Q: The target is a bacterial DUF6883 domain-containing protein.

Target sequence: MRLPHAERASVDIRKLRDYALNPAHARGRHKARVFESALGLTQADAQELQTALLTAARLYDAVLGEADEHGQRFVIEFEMERKSKRAIIRSGWIIRKGENFARLASCYIVD

Starting minibinder: NRIREKLERRKRIFREELKKMGEKAAKFASDLIKKYEKLMSPEELIEMLEEALELFESIRRRFSEEEVIQILQFFGKDFAQ

A: All the structures and binding outcomes here are computational predictions, not measurements.

Q: The first round puts tyrosine in place of the binder's Ser58, in helix 3. What happens?

A: The serine rests against the target's Val34 and hydrogen-bonds to the backbone of its Ile109. Predicted affinity decreases sharply, so the starting design remains the reference, the best so far. No reliable binding pose emerges, probably because the ring cannot fit so near the target's backbone.

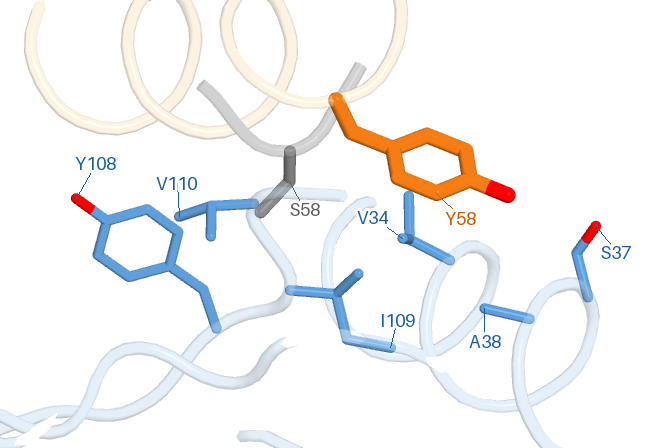
Tyrosine (orange) in place of Ser58 (gray), with target residues in blue, including Val34, Tyr108 and Ile109. These views use one predicted model apiece and draw its polar contacts as dashes; a bond that most other predictions lack is treated as absent in the text.

Q: What about leucine in place of Phe79, in the binder's helix 4?

A: The phenylalanine lies against the target's Arg27. This edit comes out behind in the prediction. Leucine still reaches Arg27, but a flat aromatic ring may suit arginine's planar end better.

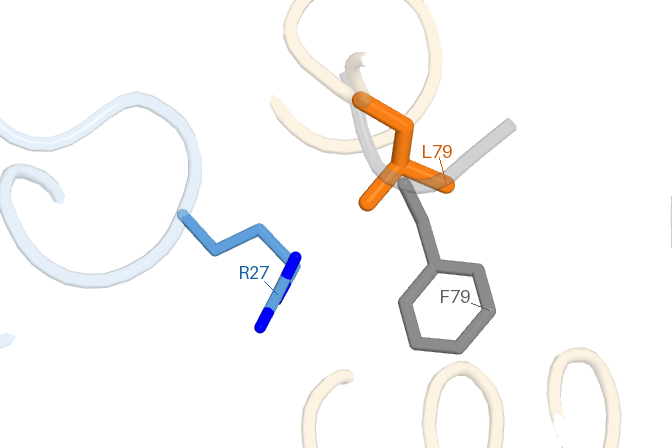
Leucine in place of Phe79, beside the target's Arg27.

Q: And aspartate in place of the binder's Ser58?

A: Replacing the serine that meets the target's Val34 and Ile109 is again predicted to be very damaging, and the binder's placement becomes uncertain. Aspartate is fairly small, but it cannot donate a hydrogen bond as serine does, and its charge may be costly to bury.

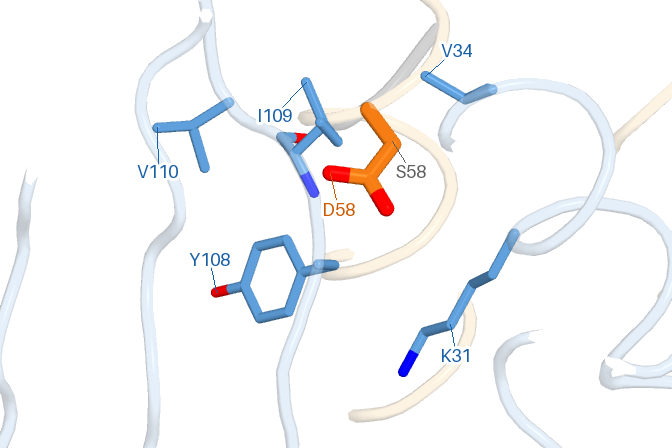
Aspartate in place of Ser58, overlaid on the reference pose near the target's Val34, Tyr108 and Ile109.

Q: How does tyrosine fare in place of Arg2, in the binder's helix 1?

A: The arginine has no lasting contact with the target. The edit is predicted to be tolerated, with no real gain, and is not kept. Tyrosine only grazes the target's Asp68 and Glu69, apparently too lightly to matter.

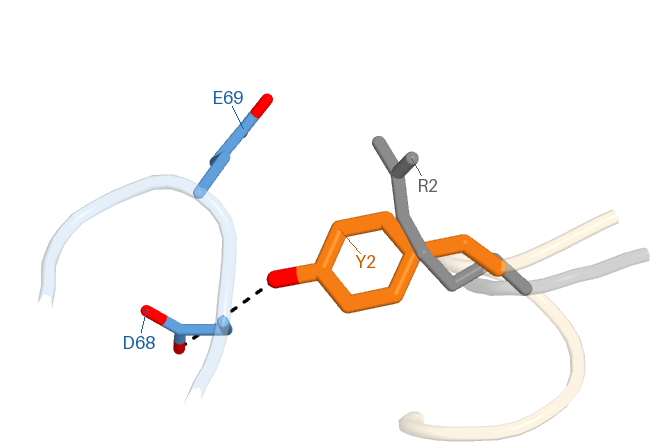
Tyrosine in place of Arg2, near the target's Asp68 and Glu69.

Q: What does valine do in place of Arg61, in a binder loop?

A: The arginine brushes the target's Val110 and Asp111. The prediction comes out about level, so the reference stands. Valine settles against Asp111, and the binder's Glu57 gains a salt bridge to the target's Arg90 and a hydrogen bond to its Tyr108. Extra contacts evidently need not bring an advantage.

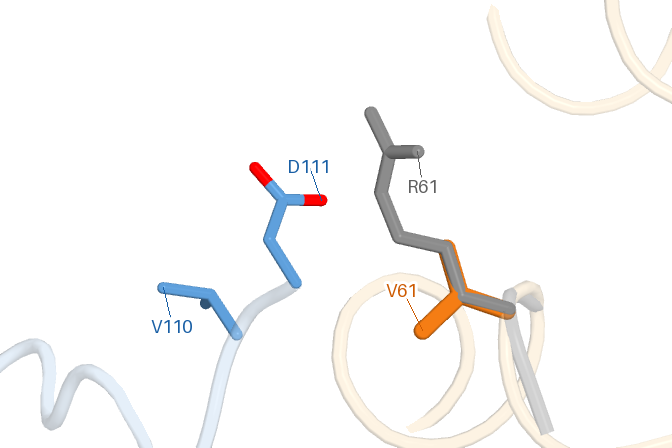
Valine in place of Arg61, with the target's Val110 and Asp111.

Q: And valine in place of Phe63, in the same loop?

A: The phenylalanine leans on the target's Arg33. This variant outperforms in silico and becomes the reference. Valine has no consistent target contact, but the binder's Glu51 now nestles against the target's Tyr19, and Glu57 gains the same bonds as in the previous round. The binder's Ser58 loses the target's Val34, and its Asp78 loses a salt bridge to the target's Arg29. Removing the ring may let the binder sit differently, though no single contact clearly explains the gain.

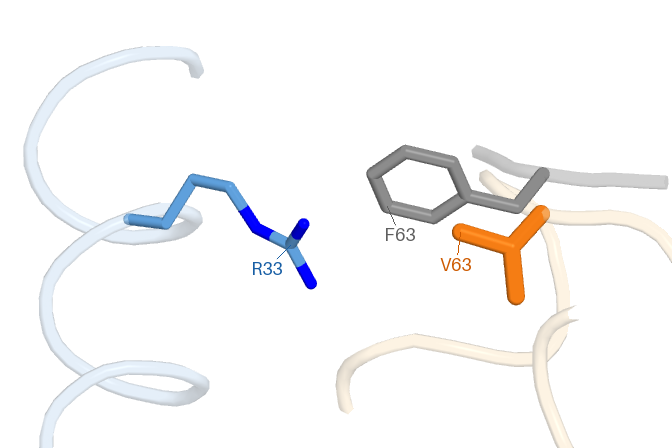
Valine in place of Phe63, near the target's Arg33.

Q: With Val63 carried forward, what about lysine in place of the binder's Glu57?

A: This helix 3 glutamate pairs with the target's Arg90, and both touches and hydrogen-bonds to its Tyr108. Predicted affinity decreases. Lysine loses those interactions and sets a positive charge beside Arg90, which likely repels it. New contacts from the binder's Arg60 and Arg61 to the target's Asp111 do not compensate.

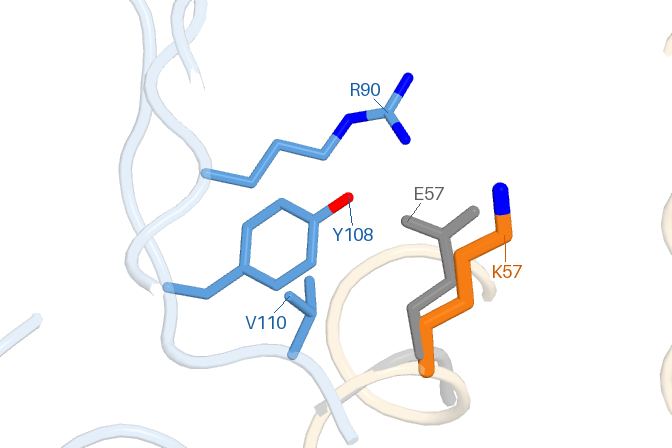
Lysine in place of Glu57, with the target's Arg90, Tyr108 and Val110.

Q: What comes of asparagine in place of the binder's Ser58?

A: In this reference, the serine touches the target's Tyr108 and still bonds to the backbone of its Ile109. The variant comes out far behind in the prediction, with no convincing pose. Asparagine can donate hydrogen bonds, so its size or geometry is the likelier problem.

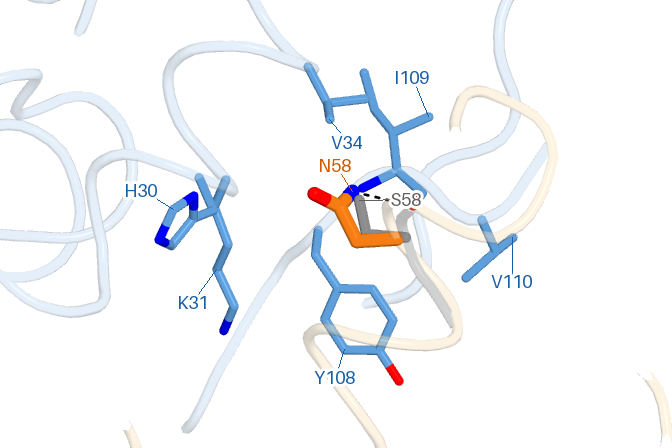
Asparagine in place of Ser58, among the target's Val34, Tyr108 and Ile109.

Q: And asparagine in place of the binder's Arg61?

A: That loop arginine now forms a salt bridge with the target's Asp111. The edit is predicted to be advantageous and joins Val63 in the reference. Asparagine only skims Asp111, so the contacts do not explain the gain, though they suggest the salt bridge is dispensable.

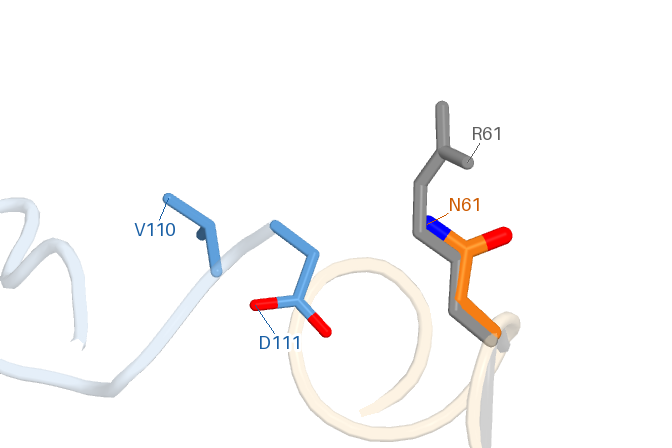
Asparagine in place of Arg61, beside the target's Val110 and Asp111.

Q: What happens with tryptophan in place of Asp78, in the binder's helix 4?

A: The aspartate sits against the target's Ala26 and Arg27, with a backbone hydrogen bond to the latter. The variant underperforms badly in silico. Tryptophan keeps only Ala26, while the binder's Glu51 and Ser58 lose their packing against the target's Arg27 and Tyr108, respectively. A bulky, neutral ring probably fits this positively charged patch poorly.

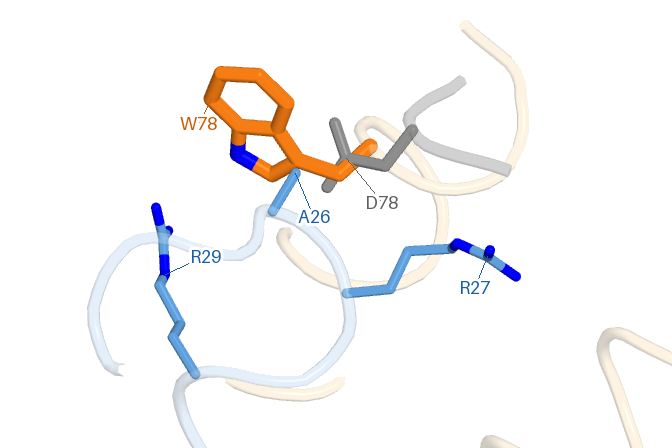
Tryptophan in place of Asp78, with the target's Ala26, Arg27 and Arg29.

Q: How about lysine in place of Gln70, in the same helix?

A: The glutamine makes no persistent target contact. Predicted affinity nevertheless decreases steeply. Lysine makes none either, and the binder's Glu51 loses its packing against the target's Arg27, which hardly accounts for so large a drop.

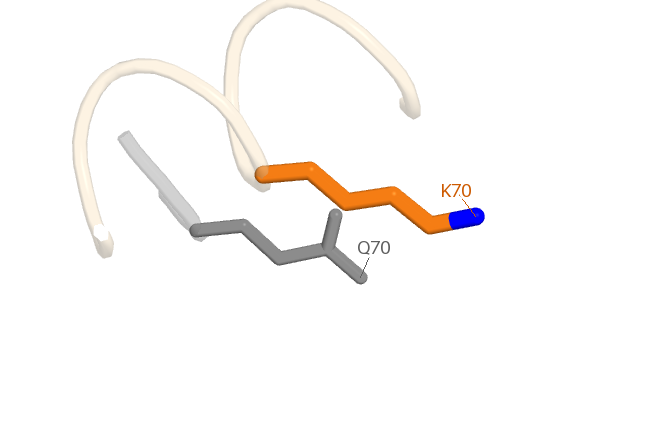
Lysine in place of Gln70, with no target residue close enough to draw.

Q: And aspartate in place of Glu54, in the binder's helix 3?

A: The glutamate engages the target through a salt bridge to Lys31, a hydrogen bond to Ser106 and packing against Tyr108. The edit is predicted to be severely damaging, leaving no dependable pose. Aspartate has the same charge but is one carbon shorter, so reach seems to matter.

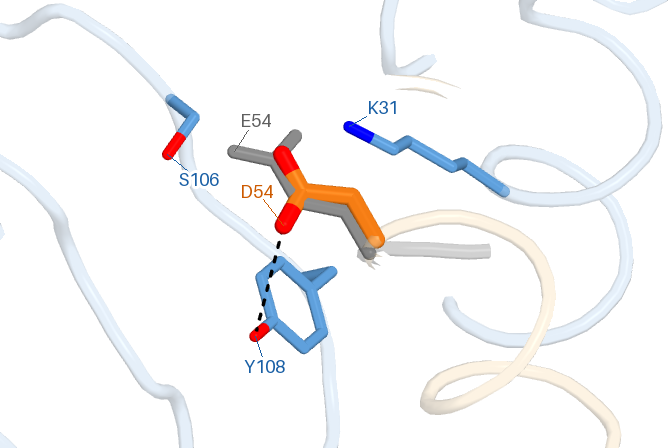
Aspartate in place of Glu54, with the target's Lys31, Ser106 and Tyr108.

Q: What does glutamine do in place of Glu51, also in helix 3?

A: The glutamate lies against the target's Tyr19 and Arg27, hydrogen-bonding to the first and forming a salt bridge with the second. Predicted affinity decreases greatly, and no trustworthy arrangement appears. Glutamine has similar length but no charge, which suggests the salt bridge is important.

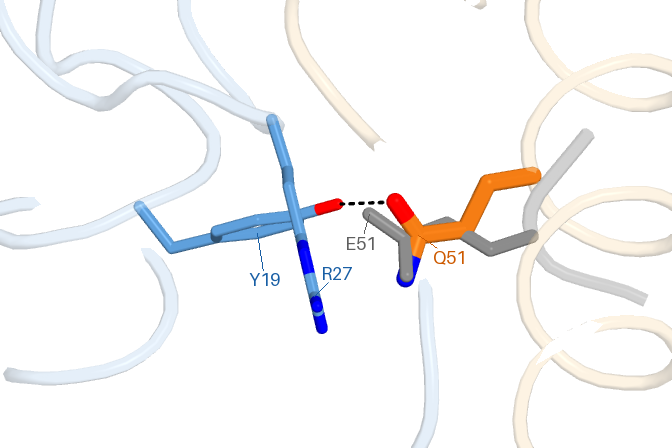
Glutamine in place of Glu51, beside the target's Tyr19 and Arg27.

Q: What about lysine in place of the binder's Glu66, in helix 4?

A: This glutamate has no stable partner on the target. The variant underperforms in silico. Lysine finds no partner either, while the binder's Glu51 and Ser58 lose packing against the target's Arg27 and Tyr108. The effect may be indirect.

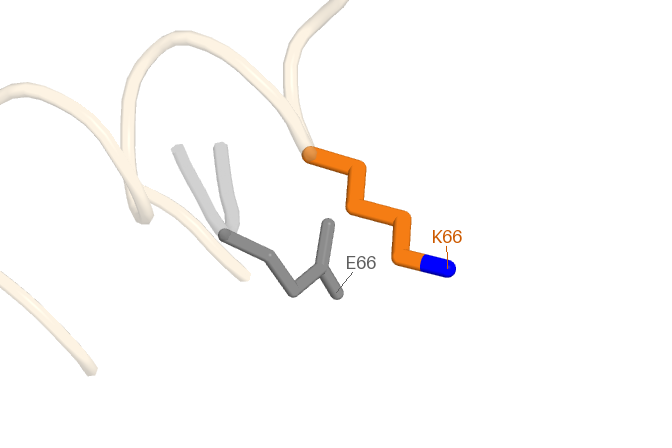
Lysine in place of the binder's Glu66, with no target residue in drawing range.

Q: And tryptophan in place of the binder's Ser58?

A: Without the serine that meets the target's Tyr108 and Ile109 backbone, the design comes out far behind in the prediction and cannot be placed reliably. Like tyrosine, aspartate and asparagine, tryptophan is larger than serine, pointing to a tight space that suits a small hydroxyl side chain.

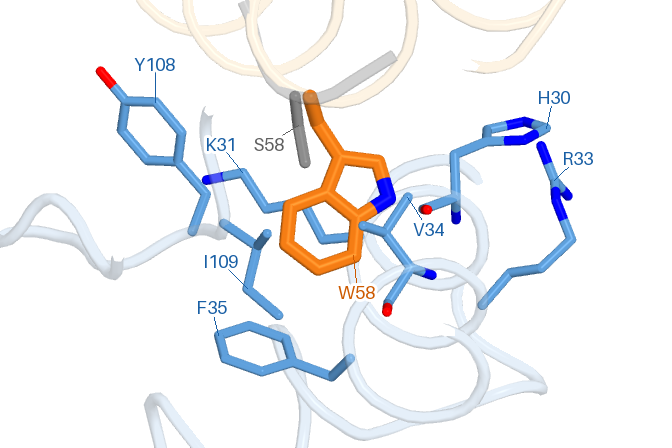
Tryptophan in place of Ser58, overlaid on the reference pose near the target's His30, Val34, Tyr108 and Ile109.

Q: How does lysine fare in place of Glu44, in the binder's helix 3?

A: The glutamate has no sustained contact with the target. Predicted affinity increases, and this becomes the reference. Lysine also stays clear, but the binder's Asp78 gains a salt bridge to the target's Arg27. That may contribute, though how the edit brings it about is unclear.

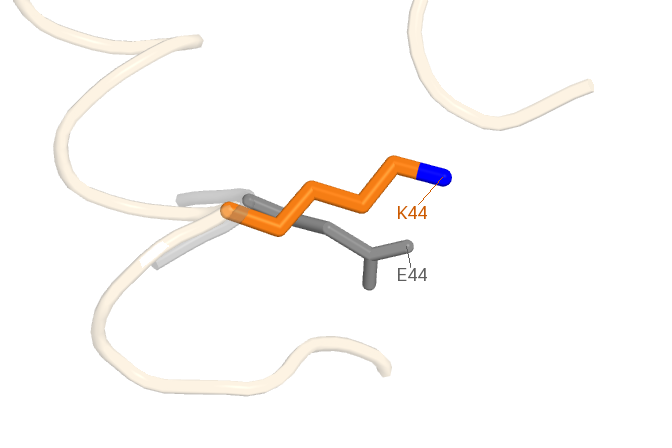
Lysine in place of Glu44, with no target residue near enough to show.

Q: What comes of leucine in place of Ile71, in the binder's helix 4?

A: The isoleucine presses against the target's His30. The variant underperforms heavily in silico. Leucine only brushes the target's His30 and Arg33, and the binder's Glu51, Ser58 and Asp78 lose packing against the target's Tyr19, Tyr108 and Arg27, respectively, although Asp78 gains a salt bridge to the target's Arg29. Leucine and isoleucine are the same size, so the branching probably determines the fit.

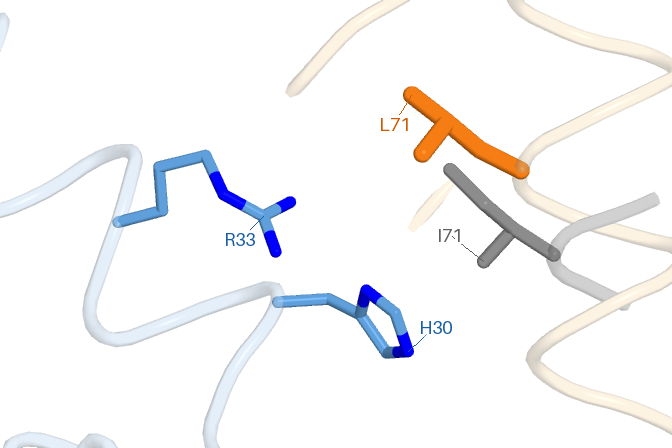
Leucine in place of Ile71, with the target's His30 and Arg33.

Q: Which design is best overall?

A: The one with lysine in place of Glu44, asparagine in place of Arg61 and valine in place of Phe63. It comes out far ahead of the start in the prediction, with a confidently modelled interface.

Final sequence: NRIREKLERRKRIFREELKKMGEKAAKFASDLIKKYEKLMSPEKLIEMLEEALELFESIRNRVSEEEVIQILQFFGKDFAQ

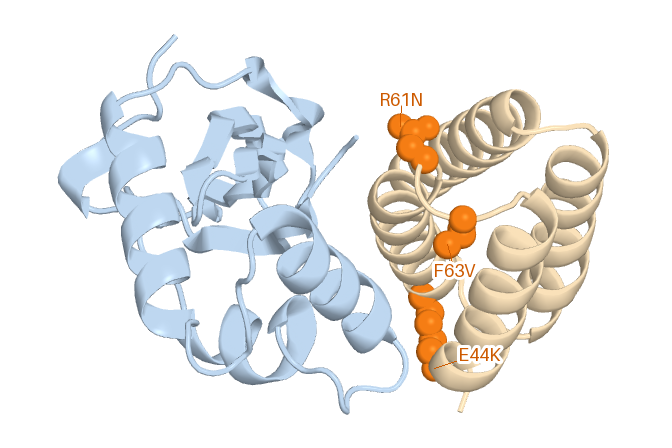
The final complex, with the target pale blue, the binder pale orange, and the binder's Lys44, Asn61 and Val63 as orange spheres.

Q: What does this target want from a binder?

A: The predictions favor glutamates along binder helix 3, with Glu51, Glu54 and Glu57 meeting the target's Arg27, Lys31 and Arg90. Charge appears to matter at 51 and 57, and length at 54. Beside them, a small Ser58 bonds to the backbone of the target's Ile109.

In binder helix 4, they favor beta-branched Ile71 against the target's His30, and compact, acidic Asp78 and aromatic Phe79 around its Arg27. The binder's Lys6, Arg9 and Arg10 form salt bridges with the target's Asp68 and Glu66, though no edit tests them. In the binder's loop, the smaller Asn61 and Val63 are preferred.

The predictions argue against enlarging binder position 58, adding bulk at 78, or neutralizing, shortening or reversing the interface glutamates. Away from the interface, lysine is favored at 44 but disfavored at 66 and especially 70, so lacking a target contact does not make a position safe to edit.